Mutational analysis of a minibinder against recombination protein NinB

The starting design was a 65-residue helical minibinder that lay against recombination protein NinB mainly through its third helix, with support from its second. All structures and outcomes here were computed, so each change in binding is a prediction rather than a measurement.

Target sequence: MANNKKHYIIDSLDKTKNVFKLAYLFATQLATNEAVEVIVRPAKAKRTLEQNSKMWAMLTDLSNQKQWVVNGVLQKITPTDWKDLLTASLHQEMRVAEGISGGIVLLGRRTSRMTVKEMSDLIELMHSFGAENGIKWSAREYDFIYWSEAA

Starting binder sequence: MSAEELRAIARSIVEELLRMTPPGDEEERAYYERLRAQVEASTNPLTLDQFIFLLKVQLFRARRR

This is the structural model for those sequences.
């Protein structure tokens, strides 16, 4: 199934007409099947989008290559679980206890929103962690500009 | 590695963190003291390995100040 959501960015006024031409073509294609919602809102900075994409690619690499003890058993946890664990630890929001079967049980609350600095800190932490644990990172650090998600 | 070897590693890291904590920062000191107490009480190598992970995150955090 084709991607039913796209994000178009107008980062300067001289791009406005071309961006709306592309959005018009996409919206028209979708409208043949169902009602289409168009949202215009202030964009997040391009750097923020690039960092977010890099962060999730790295969390996915971590999820696929490193396990965590849950209920006494070493197992794969999701990229979202890794994000929650690492961000709670960075903010010292994590309270921990030893589980009945061993391992650490998280007692803290999940964080749902990250600033640009927090994303940068998490990316740096994962690079440092990966170097110690042999993690292979799939995304090139400086080429994230070309990884846009057609939503 | 044995639980005792893992505990020694974790102990070394938490002592470094305590050494790095200024005397006036009582909340941060209390946080590390709680982690130290949990490390010393644990007998499970899996738990101790995960404590080492958490303590290394704290080292990362402390070095960036």

Binder helix 3 ran from the target's strand residues V69, V96 and I104 across a largely hydrophobic helical surface that included L86, L90, L125 and F129. Binder K56 and R64 paired with target acids, while helix 2 reached target Q92 and V96. Mutated positions below always belong to the binder, and the residues they contact belong to the target.

Trial 1. The mutation was E28->K, in helix 2, where the glutamate only grazed Q92. The prediction was reduced binding, and the starting design remained the running best. The lysine packed against Q92, but binder T47 lost its hydrogen bond to target E98. That distant loss may have contributed, although the local contacts offered no explanation.

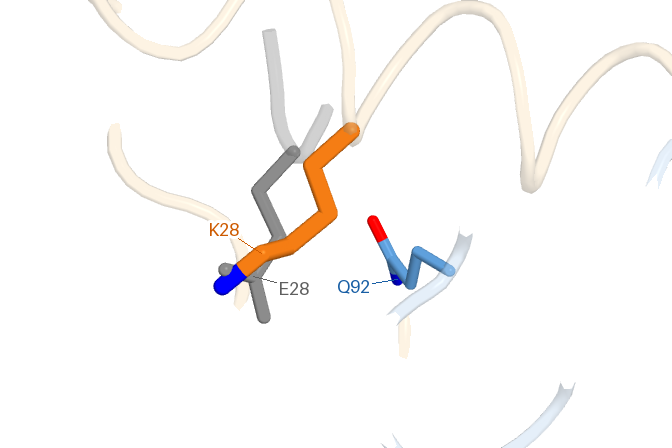
E28->K beside target Q92, with the old side chain in gray, the new one in orange and the target in blue. Here and below, any dashes link polar atoms that lie close in one sampled model; the text counts only contacts that most of the models share.

Trial 2. E27->R replaced a helix 2 glutamate that had no persistent target contact. Judged against the running best, the predicted effect was an improvement, and the mutation was carried forward. The arginine also lacked a persistent partner, but binder F53 gained packing on target K66, and binder K56 and V57 on target F129. The benefit was presumably indirect, perhaps through overall charge or the seating of helix 3.

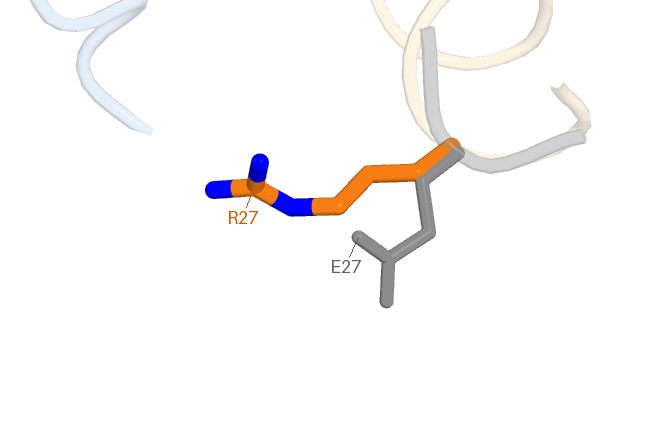
E27->R, with no target residue near enough to be drawn.

Trial 3. L46->I + F60->K altered both ends of helix 3, where L46 rested on V69 and F60 on L90, E124, L125 and S128. With these mutations, predicted binding went down, and neither was kept. I46 still met V69. K60 formed a hydrogen bond to S128 and a salt bridge to E132 but left L90, while binder K56 and V57 lost target F129. The new polar bonds may have been poor compensation for aromatic packing, though the isoleucine could also have contributed.

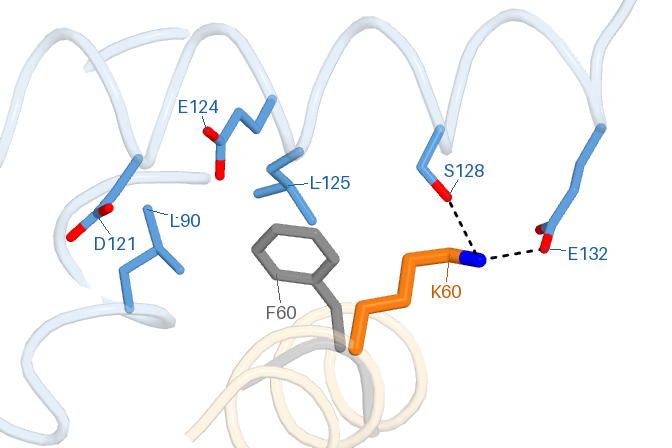
F60->K among target L90, E124, L125, S128 and E132.

Trial 4. F53->H changed a helix 3 ring that nestled among K66, W68, W82, L86 and F129. This variant was predicted to be a weaker binder than the running best and was dropped. Histidine retained W68 and F129 and hydrogen-bonded to N133, but lost K66, W82 and L86. A smaller, more polar ring probably filled this hydrophobic pocket less well.

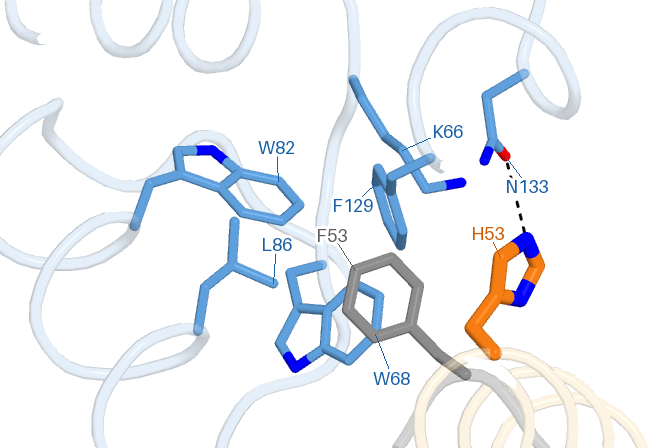
F53->H with target K66, W68, W82, L86, F129 and N133.

Trial 5. E28->S shortened the glutamate that brushed Q92. It left predicted affinity essentially unchanged, and the running best stood. Serine hydrogen-bonded to Q92, while binder Q58 lost a hydrogen bond to target S89 and binder F51 its packing on target I104. An exposed hydrogen bond often gains little, because water can satisfy the same groups.

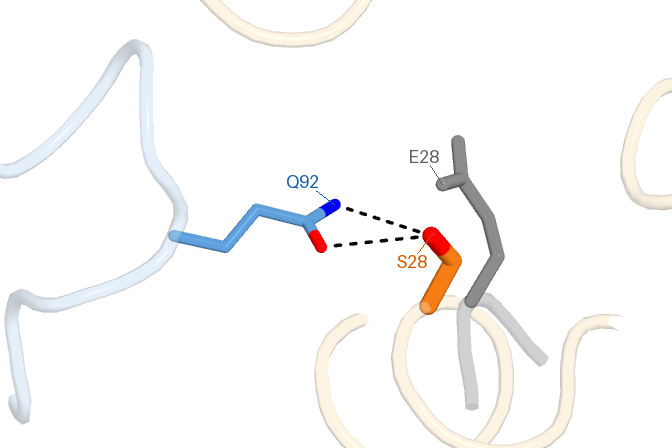
E28->S next to target Q92.

Trial 6. The mutations were T47->L + F60->R, both in helix 3. T47 packed and hydrogen-bonded at loop residues E98 and G103, and F60 covered the patch around L90 and L125. The prediction was greatly reduced binding, and both were discarded. The binder could not be placed reliably, so no new contacts could be read. A charge on the hydrophobic patch was a plausible cause, but was not separable from the leucine's effect.

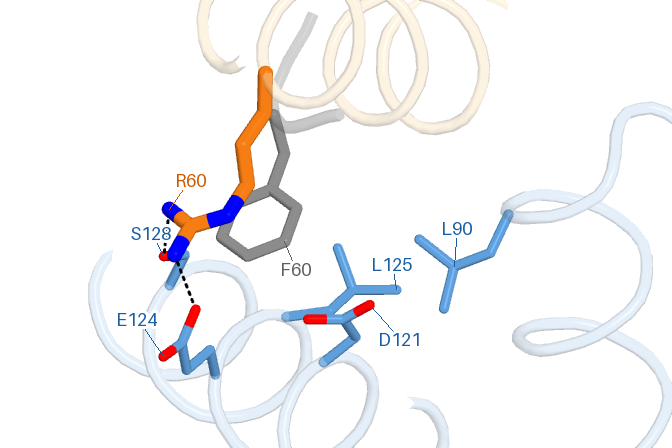
F60->R near target L90, D121, E124, L125 and S128.

Trial 7. V57->R + R61->L changed neighboring turns of helix 3. V57 sat against S89, L90, L125 and F129, and R61 packed on L90 and Q92 while hydrogen-bonding to the L90 backbone. The predicted effect was a large reduction, and the pair was not kept. R57 reached E132 for a salt bridge, and L61 packed on S89, L90 and L125 without the backbone bond. Placing a charge among hydrophobic residues, losing that bond, or both, probably outweighed the gains.

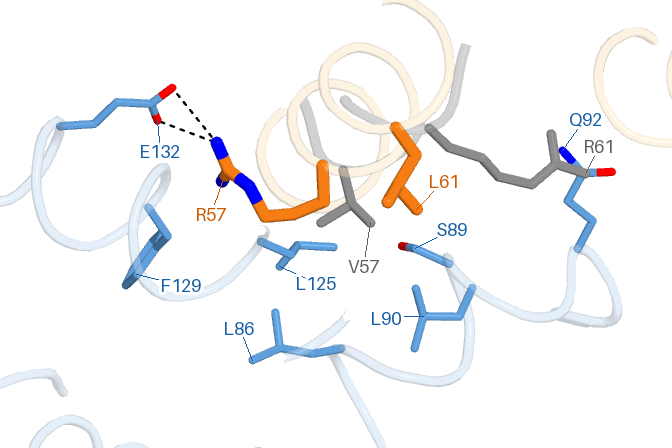
V57->R + R61->L with target L86, S89, L90, Q92, L125, F129 and E132.

Trial 8. V57->Y + F60->Q replaced two residues that shared L90 and L125 as packing partners. Predicted binding fell steeply, leaving the running best in place. No dependable bound arrangement emerged. Tyrosine may have been too bulky for the valine's space, and glutamine too polar to replace the ring.

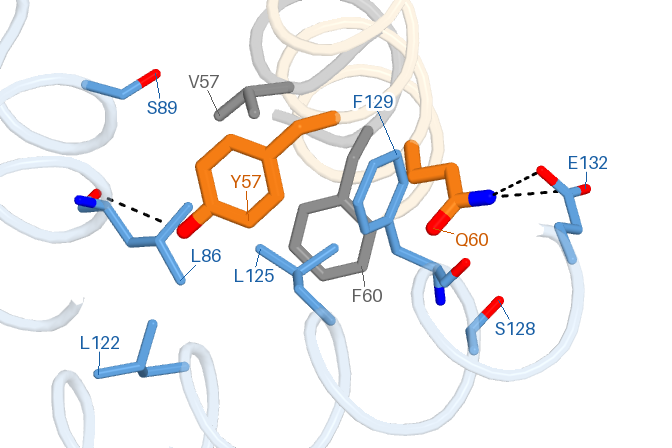
V57->Y + F60->Q with target L86, S89, L122, L125, S128 and F129.

Trial 9. T47->K + R61->L removed the side chains that hydrogen-bonded at E98 and at the L90 backbone, respectively. The variant was predicted to be a much weaker binder and was dropped. Its position on the target was too uncertain to assign contacts. Sharing R61->L with trial 7 cast suspicion on the leucine, without clearing the lysine.

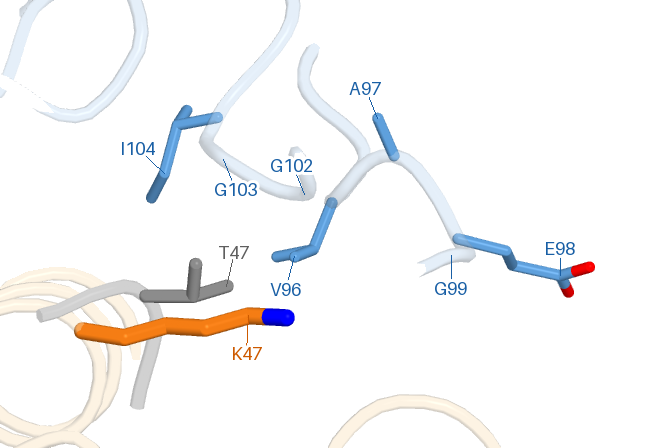
T47->K beside target V96, E98, G102, G103 and I104.

Trial 10. L46->S + F60->V shrank the residues resting on V69 and on the patch around L90 and L125. The pair lowered predicted affinity and was not retained. S46 only skimmed V69, G102 and G103, and V60 reached L125 alone. Reduced hydrophobic coverage at either site was the likely cost.

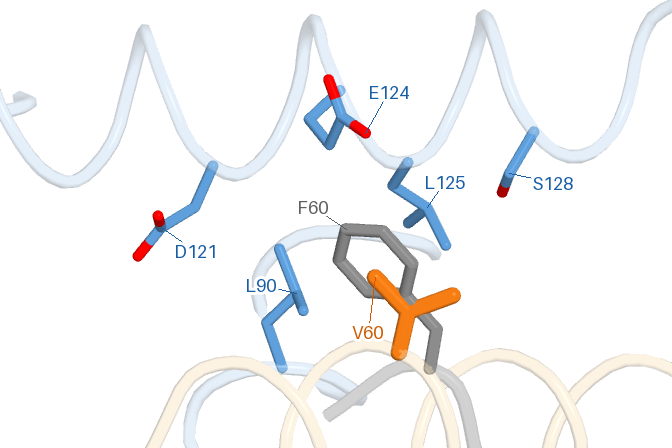
F60->V facing target L90, D121, E124, L125 and S128.

Trial 11. The mutations were Y31->M + T47->M. Y31, in helix 2, leaned on Q92, and T47 engaged E98 and G103. The prediction was no appreciable change in binding, so the running best stood. M31 kept Q92, while M47 exchanged the threonine's hydrogen bonds for packing on V69, G102 and G103. Those bonds therefore seemed replaceable, and their loss alone was unlikely to explain trials 1, 6 or 9.

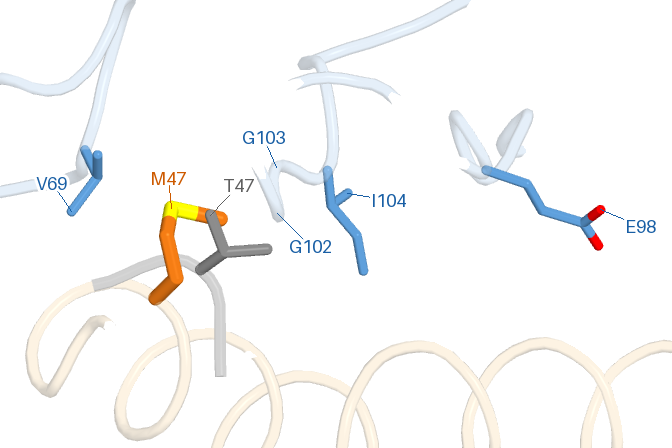
T47->M with target V69, E98, G102, G103 and I104.

Trial 12. R34->E + F60->W changed a helix 2 arginine and the ring over L90, E124, L125 and S128. R34 had no stable contact in the running best, although it had started out near the like-charged R95. The predicted effect was an improvement, and both mutations were carried forward. E34 formed a salt bridge with R95, and W60 packed on L90, E124 and L125. Complementary charge and a broader aromatic face could each have helped, but neither was tested alone.

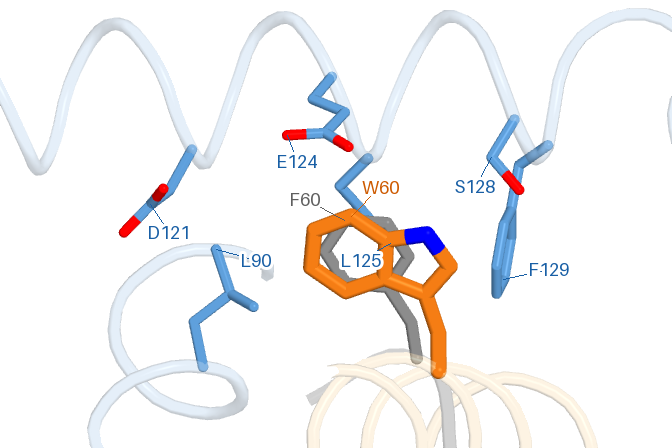
F60->W against target L90, D121, E124, L125, S128 and F129.

Trial 13. L35->F + Q50->N altered residues facing the target's strands. L35, in helix 2, scarcely reached V96, while Q50, in helix 3, packed on W68, V69 and I104 and hydrogen-bonded to the V69 backbone. Predicted binding went up, and both joined the running best. F35 packed on V96, as binder Q38 and F51 now did too. N50 left I104 but kept its other contacts and added a hydrogen bond to the G102 backbone, although binder T47 lost its hydrogen bonds. Fuller coverage of V96, the shorter amide's fit, or both may have been responsible.

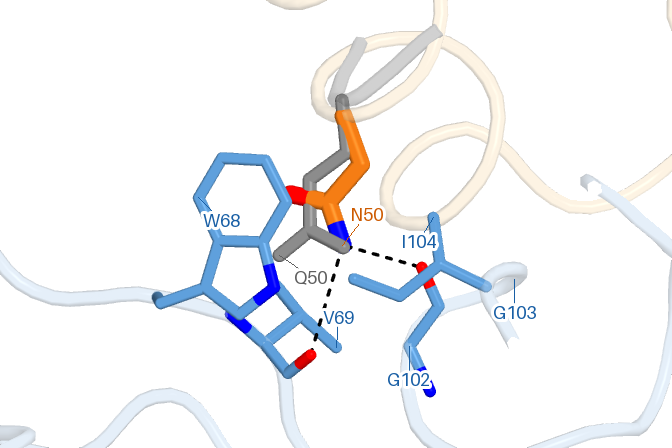
Q50->N with target W68, V69, G102, G103 and I104.

Trial 14. Q58->E + R61->Q changed the polar side of helix 3. Q58 hydrogen-bonded to Q92 and to the side chain and backbone of S89, and R61 engaged L90 and Q92. The variant was predicted to be a far weaker binder and was discarded. E58, unable to donate a hydrogen bond when charged, lost the S89 backbone. Q61 kept the L90 backbone bond but lost Q92, and binder K56 lost its salt bridge to target E132. The added negative charge may also have suited this acid-bordered surface poorly.

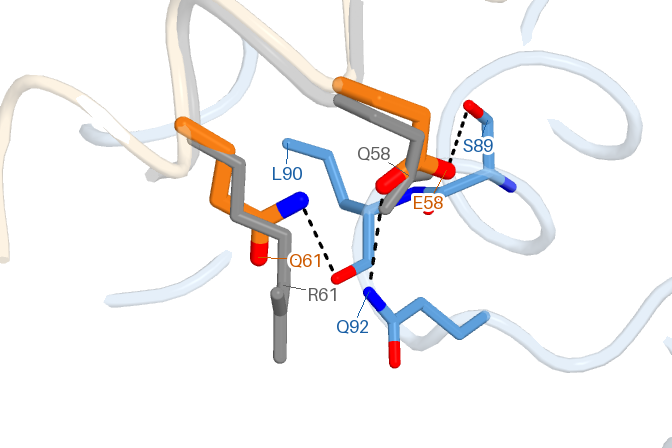
Q58->E + R61->Q with target S89, L90 and Q92.

Trial 15. L46->I + F53->W changed the leucine on V69 and the ring in the pocket lined by W68, W82, L86 and F129. The pair sharply lowered predicted affinity and was not kept. Both new residues retained the old partners, but binder N50 lost its bond to target G102, and binder F51 its packing on target G103. These small changes did not account for so large a drop. The tryptophan may have crowded the pocket, or the isoleucine, also present in trial 3, may have fitted poorly.

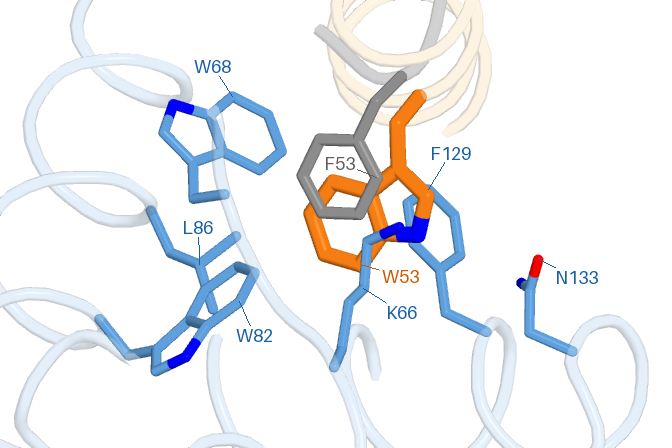
F53->W among target K66, W68, W82, L86, F129 and N133.

Trial 16. The mutations were N50->Q + F51->Y. N50 packed on W68 and V69 and bonded to the V69 and G102 backbones, while F51 rested on V96 and G103. The prediction was roughly unchanged binding, and neither was adopted. Q50 lost the G102 bond, Y51 traded G103 for I104, and binder L54 gained target I104. Either the changes offset each other or the G102 bond mattered little.

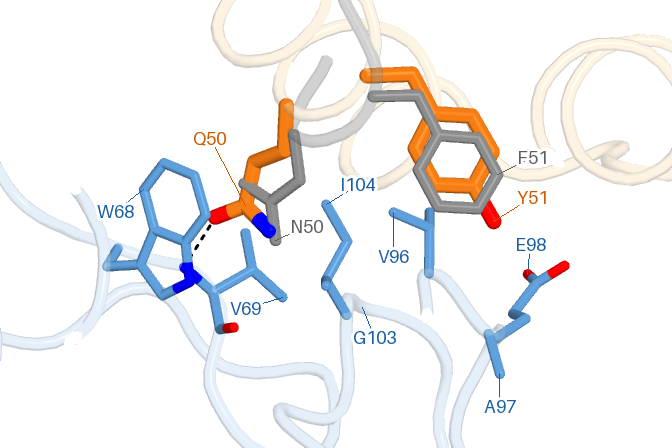
N50->Q + F51->Y with target W68, V69, V96, G103 and I104.

The best design overall came from trial 13 and carried E27->R + R34->E + L35->F + Q50->N + F60->W. It was predicted to bind far better than the starting design. Its interface was modelled with confidence, although the salt bridge from binder E34 to target R95 was not among its final contacts.

Final binder sequence: MSAEELRAIARSIVEELLRMTPPGDERERAYYEEFRAQVEASTNPLTLDNFIFLLKVQLWRARRR

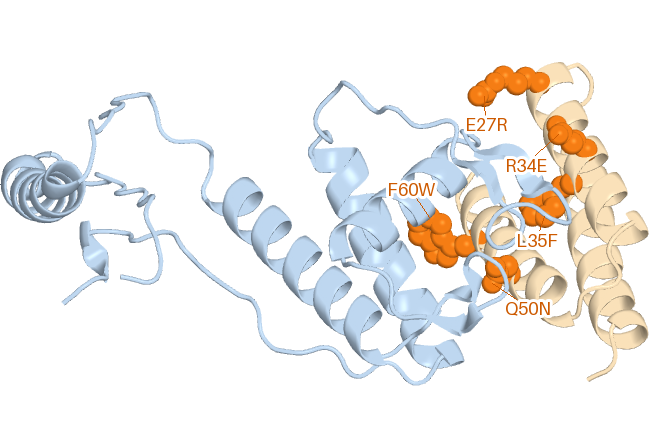
The final complex, with the target in pale blue, the binder in pale orange and side chains that differ from the start as orange spheres.

Taken together, the predictions favored a hydrophobic face on binder helix 3, with phenylalanine at 53 in the target's W68/W82/L86/F129 pocket, compact valine at 57, and a large aromatic at 60 over target L90 and L125. They favored retaining binder L46, Q58 and R61, the latter two as hydrogen-bond donors to the target backbone at S89 and L90. Binder K56 and R64, never mutated, supplied salt bridges to the bordering acids. Along the target's strands, they favored an amide at binder position 50 and aromatics at 35 and 51 over target V96, with glutamate at 34 and the non-contacting arginine at 27 completing the design.

The predictions disfavored lysine at binder position 28, histidine or tryptophan at 53, arginine or tyrosine at 57, small or polar residues at 60, and any tested replacement of L46, Q58 or R61, even where new salt bridges formed. Except for E28->K and F53->H, these cautions rested on paired mutations and remain tentative for any single position.